A nanobody against an RxLR effector protein of Phytophthora parasitica

The target was an RxLR effector protein from Phytophthora parasitica, possibly a single domain of it: MARADAFNKKAELLAKHQTWIAKGMSVDDAFNAYKLQNKGRAIFGSDDVVDWAKFVKIEAGKENVGVKVLESLQKQYSDVVLARMIQSATTSSNPRVSKLATKVQTAQFTKWKNNLVGLKDVKKNLKAQVDAEAWSTVNRDLVKAYEIFRAS

The starting nanobody, numbered sequentially along its chain, was: QVQLQESGGGLVQAGGSLRLSCAASGRIAEIKVTGWYRQAPGKERELVATILSWGDTLYADSVRGRFTIARDNAKNTVYLQMNSLNPEDTAVYYCNALARERGSSLYSNYWGQGTQVTVSS

Backbone model:
């Protein structure tokens, strides 16, 4: 029962994505078709973000998922707001979400490193660009994650 | 202008094996998804197996463990090895590919004309 339902859902999703790609839909068109623009900061809590990422995987290729998802999300969110959302999603109890978030974070951190963004820059931008909250656990974990990434 | 040609169908005894081939021809730039569907008399067409450009596969539960999909990128050919066939596998098998022609930015779904597989008891 549950196994047959899982296969049917995967087959329906694949057929939908093949149809969308054959119609010329872009990564951004699929984003809009899933209505992800309506999710605000809760986008990684949506089941549809995983389905959208599966579209991106077919459209852009497995190795380009992180970069293409990042590029699309950067049209919706400022860089530091997005970084916080991604960091929170890396610890999601949904392993498909946490795996996607990790790929997107790697893409964002790669861009930061290539543009010579240092830890001080990240800290400064976090204080300047997000809510006037006290230094939060998410901010601390994000900075640590980037520190580890840069050392690798 | 991309064309898909199936081969390898036929009549086989229960317990036997067949290997289907789907050769893609034309000015192919990229194939993202290739798969096999089947349609038995009085039933809707159903997905049997699919292979994505990076090698991930998906199989219908009714064929898992018995059928294997494989792709030869150099020949733009996809194979379906069908083992331990039973009469319920009797159907027309169709090849499908999501592919892009050279010189185009657009992908299209292509379908073969189908090949009959008949499994006698």
């Amino acid at each position: 029962m549950a196994r047959a339902d899982a296969f049917n859902k995967k087959a329906e999703l694949l057929a939908k994505h093949q149809t969308w790609i054959a119609k010329g839909m872009s990564v951004d068109d699929a984003f809009n078709a899933y209505k992800l623009q309506n999710k605000g900061r809760a986008i990684f809590g949506s089941d549809d973000v995983v389905d959208w990422a599966k579209f991106v995987k077919i459209e852009a290729g497995k190795e380009n998922v992180g970069v293409k998802v990042l590029e699309s999300l950067q049209k919706q969110y400022s860089d530091v707001v997005l970084a916080r959302m991604i960091q929170s999603a890396t610890t999601s109890s949904n392993p498909r979400v946490s795996k996607l978030a990790t790929k997107v974070q790697t893409a964002q951190f790669t861009k930061w490193k290539n543009n010579l963004v240092g830890l001080k820059d990240v800290k400064k931008n976090l204080k300047a660009q997000v809510d006037a909250e006290a230094w939060s656990t998410v901010n601390r974990d994000l900075v640590k994650a980037y520190e580890i990434f840069r050392a690798s | 202008q991309v064309q898909l040609q199936e081969s390898g169908g036929g009549l086989v005894q229960a317990g036997g094996s067949l290997r289907l081939s789907c050769a893609a021809s034309g000015r192919i730039a990229e194939i993202k998804v290739t798969g096999w569907y089947r349609q038995a008399p009085g039933k809707e067409r159903e997905l049997v197996a699919t292979i994505l450009s990076w090698g991930d596969t998906l199989y219908a539960d009714s064929v898992r463990g018995r059928f294997t999909i494989a792709r030869d990128n150099a020949k733009n050919t996809v194979y379906l090895q069908m083992n331990s066939l039973n009469p319920e596998d009797t159907a027309v098998y169709y090849c499908n590919a999501l592919a892009r022609e050279r010189g185009s930015s657009l992908y299209s779904n292509y379908w073969g004309q189908g090949t009959q597989v008949t499994v006698s008891s």

All structures and effects on binding described here were inferred by computation, and none was measured.

Round 1. The mutations p.Lys32Arg/p.Leu98Val altered two binder loops. Lys32 in CDR1 had hydrogen-bonded to the backbone of target Ile58 and Glu59, while Leu98 in CDR3 had rested against target Gln18, Ile21 and Ala22. When introduced into this binder, the pair was predicted to impair binding severely, and the starting design remained the current lead. No reliable bound arrangement emerged, and neither mutation could be blamed individually.

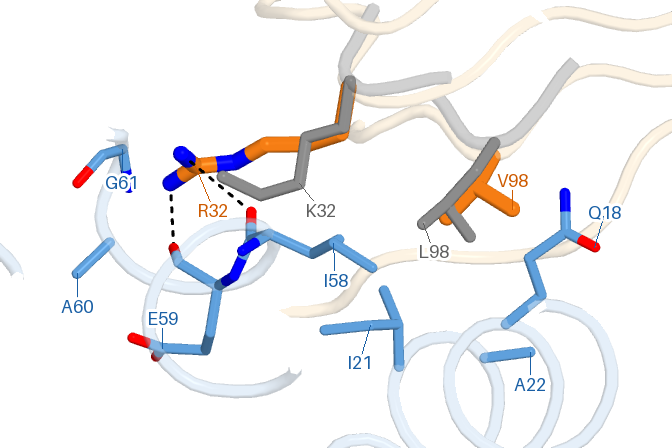
The p.Lys32Arg/p.Leu98Val sites, with old side chains gray, new ones orange and target residues blue, including Gln18, Ile21, Ile58 and Glu59. Throughout, dashed lines are the polar contacts of just the one model drawn; the text counts only contacts that most of the models share.

Round 2. In CDR2, p.Leu52Ile replaced a leucine that had only grazed target Leu14 and Ile58. Predicted binding under this mutation was impaired, and it was dropped. The isoleucine still brushed target Ile58 but no longer reached Leu14, suggesting that a branch nearer the backbone covered this hydrophobic patch less well.

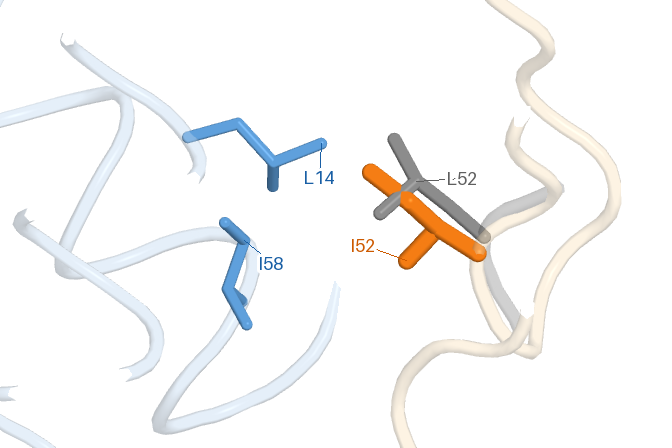
The p.Leu52Ile site beside target Leu14 and Ile58.

Round 3. Here p.Val33Thr/p.Leu58Ile was examined. Binder Val33 in CDR1 had lain against target Gln18, and binder Leu58 in CDR2 against target Phe7 and Lys10. Modelled binding was essentially unaffected, and the current lead stood. The new isoleucine exchanged target Phe7 for Leu14, and binder Thr33 and Tyr37 gained hydrogen bonds to target Gln18. Binder Asn96 lost its own bond there and some framework packing lapsed, so gains and losses may have cancelled.

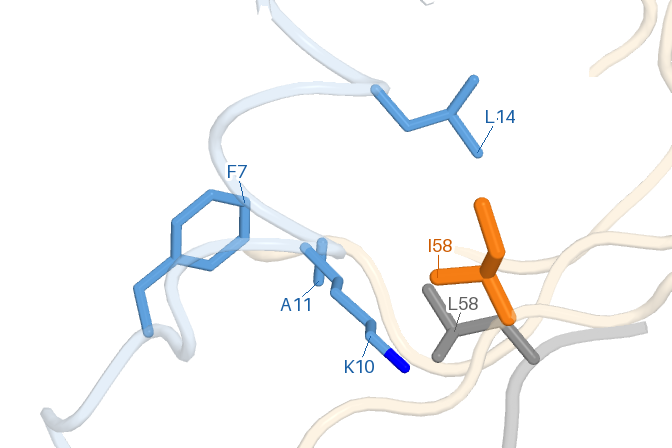
The p.Leu58Ile site with target Phe7, Lys10, Ala11 and Leu14.

Round 4. Both mutations of p.Leu52Thr/p.Trp54Tyr fell in CDR2, where Leu52 had skimmed target Leu14 and Ile58, and Trp54 had pressed against target Lys57, Ile58 and Lys62. Probably, by the prediction, they left the binder holding the target far less tightly, and they were discarded. The complex could not be modelled dependably. Two smaller, more polar side chains may have offered too little hydrophobic surface.

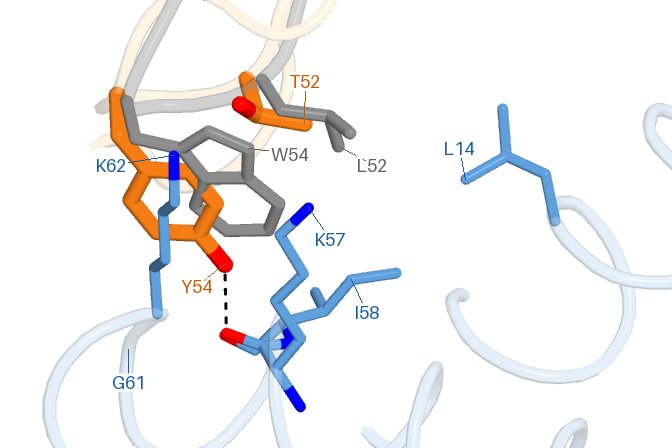
The p.Leu52Thr/p.Trp54Tyr sites near target Leu14, Lys57, Ile58 and Lys62.

Round 5. This round evaluated p.Thr50Asp, at a CDR2 threonine that had sat against target Leu14. The variant was predicted to bind far more weakly than the current lead and was set aside. Its position on the target was uncertain, but a plausible cause was the cost of stripping water from a carboxylate beside a leucine, which offers no compensating polar partner.

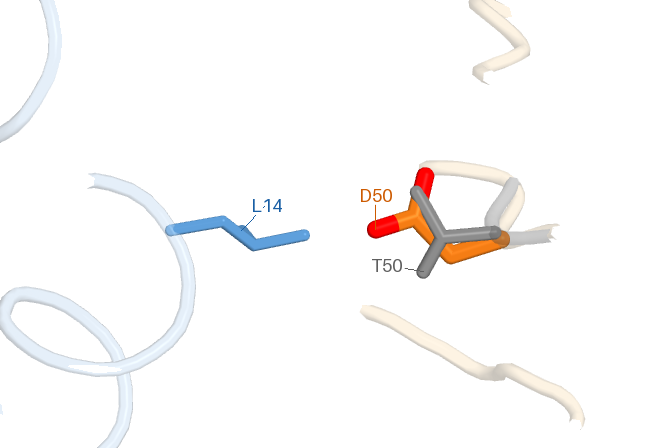
The p.Thr50Asp variant laid onto the earlier design's pose, beside target Leu14.

Round 6. The pair p.Ser53Arg/p.Trp54Tyr changed binder Ser53, which had no lasting target contact, and Trp54, whose ring had covered target Lys57, Ile58 and Lys62. With these mutations, the model suggested, the binder might well bind far less avidly, and they were not kept. Arg53 found no stable partner, while Tyr54 lay against target Gly61 and Glu63, hydrogen-bonding to the latter. Even a new salt bridge from binder Asp56 to target Lys62 apparently could not replace the tryptophan's packing, although the arginine may also have done harm.

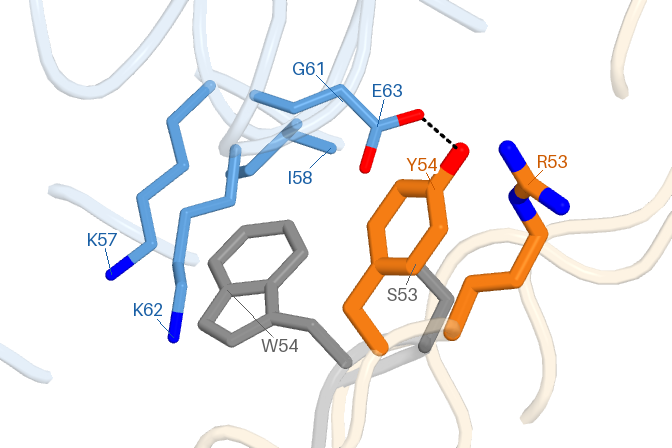
The p.Ser53Arg/p.Trp54Tyr sites with target Lys57, Ile58, Gly61, Lys62 and Glu63.

Round 7. In p.Lys32Met/p.Leu58Met, methionines replaced binder Lys32, which had bonded to the backbone of target Ile58 and Glu59, and binder Leu58, which had leaned on target Phe7 and Lys10. When introduced together, they greatly impaired computed binding, and the current lead was retained. No trustworthy pose was obtained. Methionine cannot donate lysine's hydrogen bonds, which offered one possible explanation.

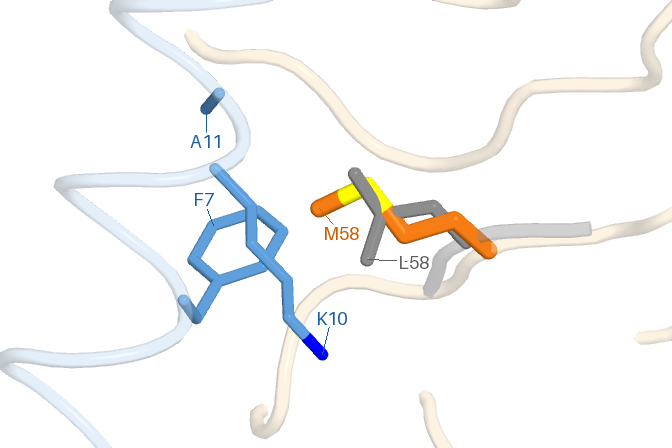
The p.Leu58Met site, with the variant laid onto the earlier design's pose, near target Phe7, Lys10 and Ala11.

Round 8. In CDR3, p.Arg102Pro/p.Tyr107Ser removed an arginine without a regular target partner and a tyrosine that had rested on target Ile21. Predicted binding under these mutations was improved, and the variant became the current lead. Pro102 made no lasting contact, and Ser107 only brushed target Ile21 and Ala22. Binder Lys32 lost its bond to target Ile58 and its packing against Glu59, and binder Asp56 lost its salt bridge to target Lys57. The contacts did not explain the gain.

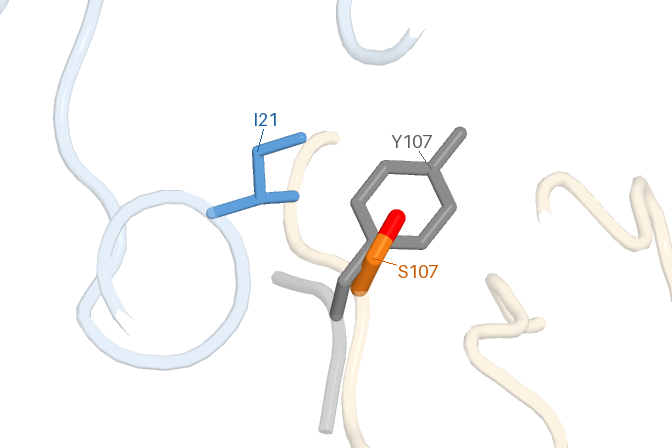
The p.Tyr107Ser site next to target Ile21.

Round 9. Here p.Tyr59His/p.Leu98Ile was examined. Binder Tyr59 in CDR2 had scarcely reached target Phe7, whereas binder Leu98 had fitted against target Gln18 and Ile21. Modelled binding was sharply diminished, and the pair was rejected. No convincing complex resulted. Isoleucine's different branching may have suited the target helix poorly, but its effect could not be separated from the histidine's.

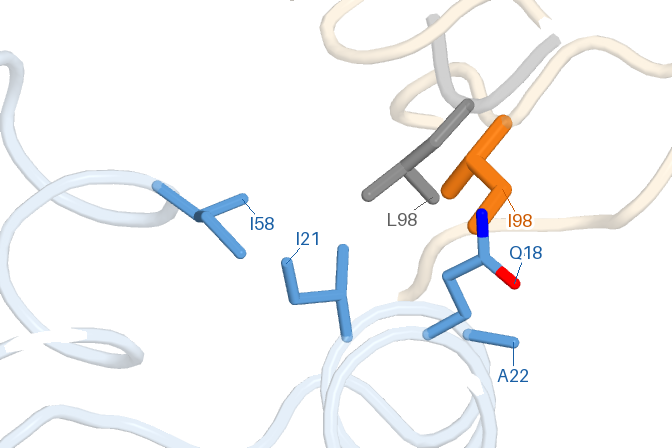
The p.Leu98Ile site among target Gln18, Ile21, Ala22 and Ile58.

Round 10. The pair p.Leu98Met/p.Leu106Gln replaced two CDR3 leucines, the first seated on target Gln18 and Ile21, the second just touching target Gly24. In all probability, as computed, this left the binder binding much less tightly, and the current lead stayed. Without a dependable pose, a poorer fit of flexible methionine at binder position 98 remained conjecture.

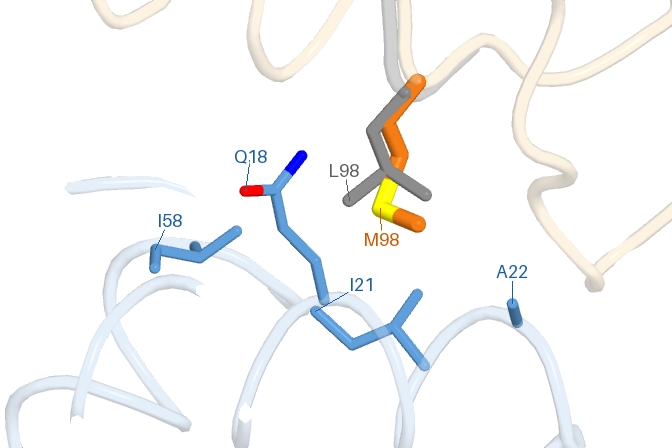
The p.Leu98Met site facing target Gln18, Ile21, Ala22 and Ile58.

Round 11. This round evaluated p.Leu106Ile alone, at the binder leucine that had grazed Gly24 in a target loop. The variant was expected to bind about as strongly as the current lead and was not adopted. The isoleucine grazed target Ala22 instead, so one marginal contact had seemingly been traded for another.

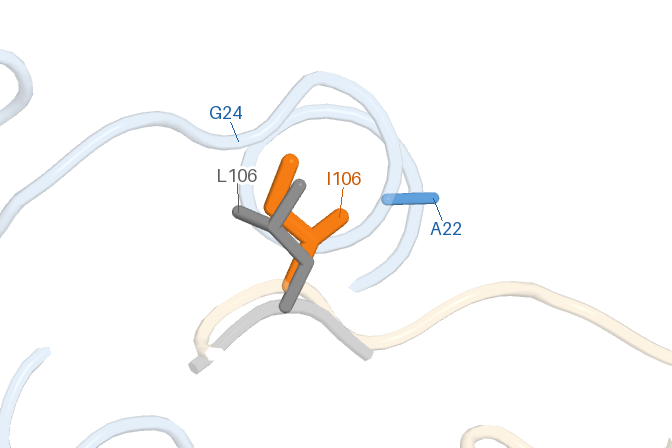
The p.Leu106Ile site near target Ala22 and Gly24.

Round 12. The mutation p.Asn96Gln lengthened a CDR3 side chain that had hydrogen-bonded to target Gln18. With it, the prediction indicated, the binder might well bind much as before, and Asn96 was retained. Gln96 kept the bond, although binder Asn109 lost its own to the same target residue. Either amide appeared adequate here.

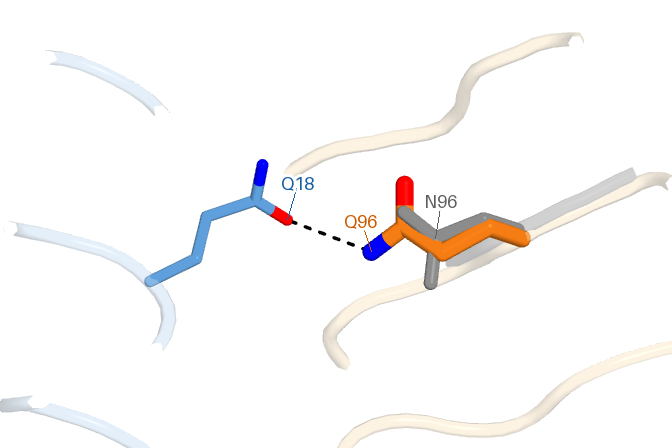
The p.Asn96Gln site opposite target Gln18.

Round 13. The pair p.Pro102Glu/p.Leu106Arg placed charges in CDR3, where Pro102 had lacked a persistent contact and Leu106 had lightly met target Gly24. When introduced into this binder, the mutations improved predicted binding, and both were carried forward. Glu102 remained unengaged, but Arg106 hydrogen-bonded to the backbone of target Ala22 and Lys23 and lay along Lys23 and Gly24. A target helix ends there, and the exposed carbonyls at such an end suit a guanidinium group. This was the likelier source of the gain, though neither mutation was tested alone.

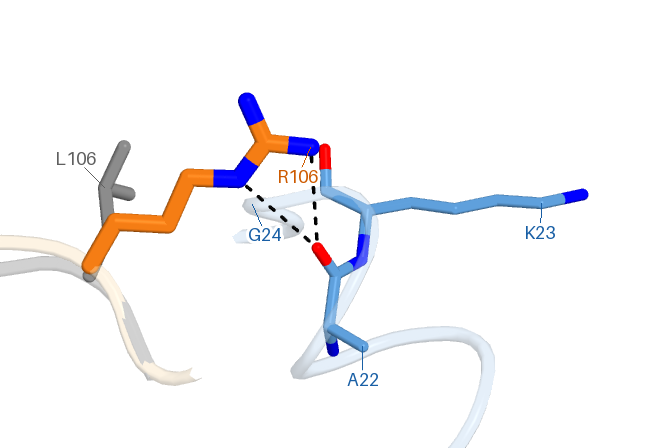
The p.Leu106Arg site with target Ala22, Lys23 and Gly24.

Round 14. The mutation p.Leu52Phe enlarged a CDR2 residue that, in the current lead, had made only glancing contact with target Leu14. Computed binding under this mutation was improved, and the variant became the current lead. Phe52 settled against both Leu14 and Ile58 of the target, while binder Val33 lost its packing against target Leu14 and Gln18. The ring probably filled a space between two target helices that neither leucine nor isoleucine had filled well.

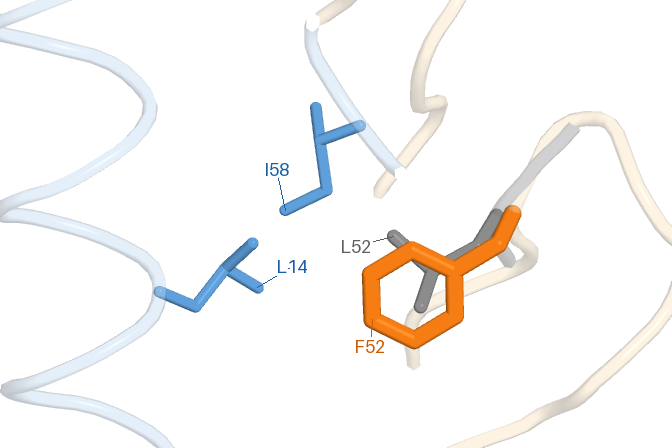
The p.Leu52Phe site alongside target Leu14 and Ile58.

Round 15. Here p.Asn96Leu/p.Leu98Ser was examined. Binder Asn96 had hydrogen-bonded to target Gln18, and binder Leu98 had covered target Gln18 and Ile21. Predicted binding was greatly diminished, and the pair was discarded. The binder shifted, leaving Leu96 faintly touching target Gln18 and Ala22, and Ser98 hardly reaching Ile21. Binder Tyr37 gained a bond to target Gln18, but packing was lost at target Arg3, Phe7 and Lys23. Swapping polar and hydrophobic positions seemed to unsettle even distant contacts.

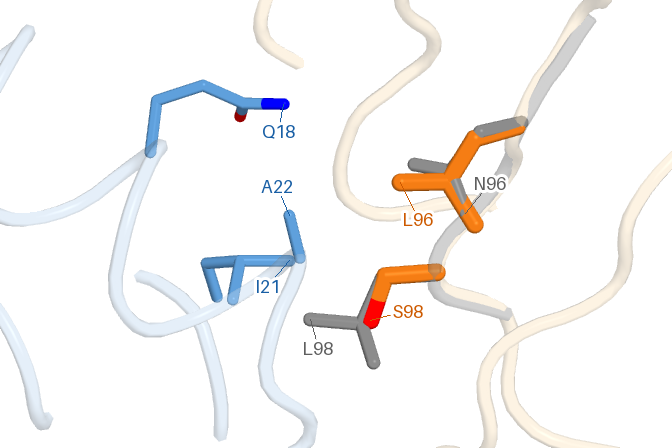
The p.Asn96Leu/p.Leu98Ser sites, with the old binder laid onto the new pose, near target Gln18, Ile21 and Ala22.

Round 16. By itself, p.Leu98Ser removed the binder leucine from target Gln18 and Ile21 while sparing Asn96. Probably, according to the model, it left the binder attached far less tightly, and Leu98 was kept. The pose shifted again, and Ser98 only skimmed target Ile21. Binder Tyr37 gained a bond to target Gln18 as Asn109 lost one, and binder Arg106 ceased to lie against target Lys23. Serine alone thus sufficed for a large loss, presumably because the leucine helped seat CDR3.

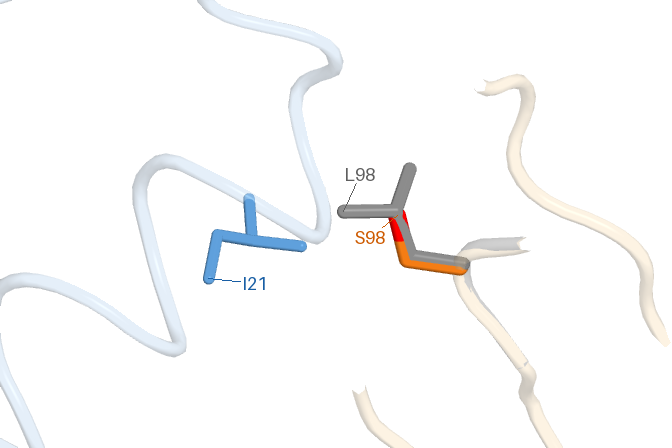
The p.Leu98Ser site, with the old binder laid onto the new pose, beside target Ile21.

Round 17. This round evaluated p.Phe52Leu/p.Arg106Pro. Binder Phe52 had spanned target Leu14 and Ile58, and binder Arg106 had bonded to the backbone of target Ala22 and Lys23. The variant was predicted to bind more weakly than the current lead and was dropped. Leu52 merely brushed target Leu14 and Pro106 held no lasting contact, although binder Val33 regained its packing. Given round 14, losing the ring likely contributed, while the proline's share was unresolved.

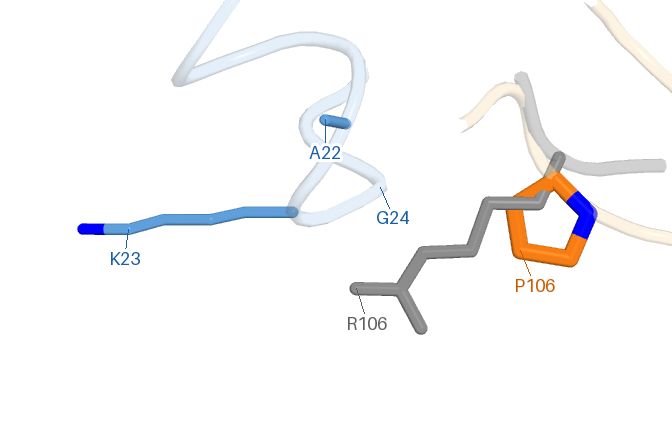
The p.Arg106Pro site near target Ala22, Lys23 and Gly24.

The best design overall came from round 14 and differed from the start by p.Leu52Phe/p.Arg102Glu/p.Leu106Arg/p.Tyr107Ser. Its interface was modelled with confidence, and it was predicted to bind far better than the starting nanobody. Its sequence was: QVQLQESGGGLVQAGGSLRLSCAASGRIAEIKVTGWYRQAPGKERELVATIFSWGDTLYADSVRGRFTIARDNAKNTVYLQMNSLNPEDTAVYYCNALAREEGSSRSSNYWGQGTQVTVSS

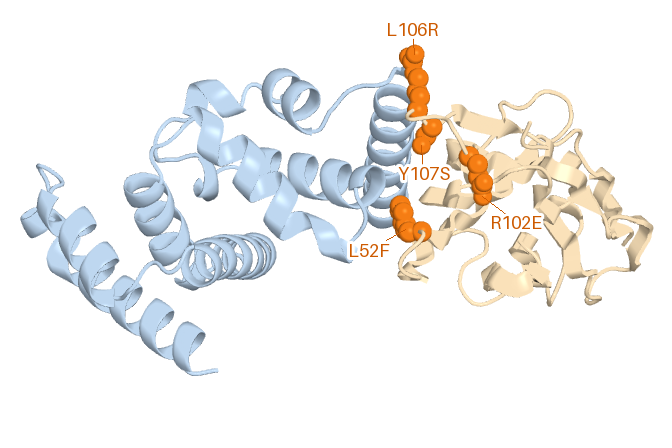
The whole final complex, with the target pale blue, the binder pale orange and the side chains that differ from the start as orange spheres.

The predictions favored broad hydrophobic coverage from CDR2. Phenylalanine at binder position 52 bridged target Leu14 and Ile58 and was the only gain traced to a single mutation. Beside it, the favored design kept Trp54 against target Lys57, Ile58 and Lys62, and uncharged Thr50 against target Leu14. Binder Leu47, Leu58 and Ala60 covered target Phe7, and binder Lys32 bonded to the backbone of target Glu59.

In CDR3, the predictions favored leucine at position 98 against target Gln18 and Ile21, and accepted either amide at position 96 as a partner for Gln18. Arginine at position 106, introduced together with Glu102, supplied hydrogen bonds to the end of that target helix.

The clearest changes to avoid in the binder, on these predictions, were aspartate at 50, serine at 98 and, less severely, isoleucine at 52. Every other replacement tried for Leu98, and every one for Lys32 or Trp54, also accompanied a large predicted loss, though always alongside a second mutation. Those three residues were therefore safest left intact, even where a substitute looked chemically conservative.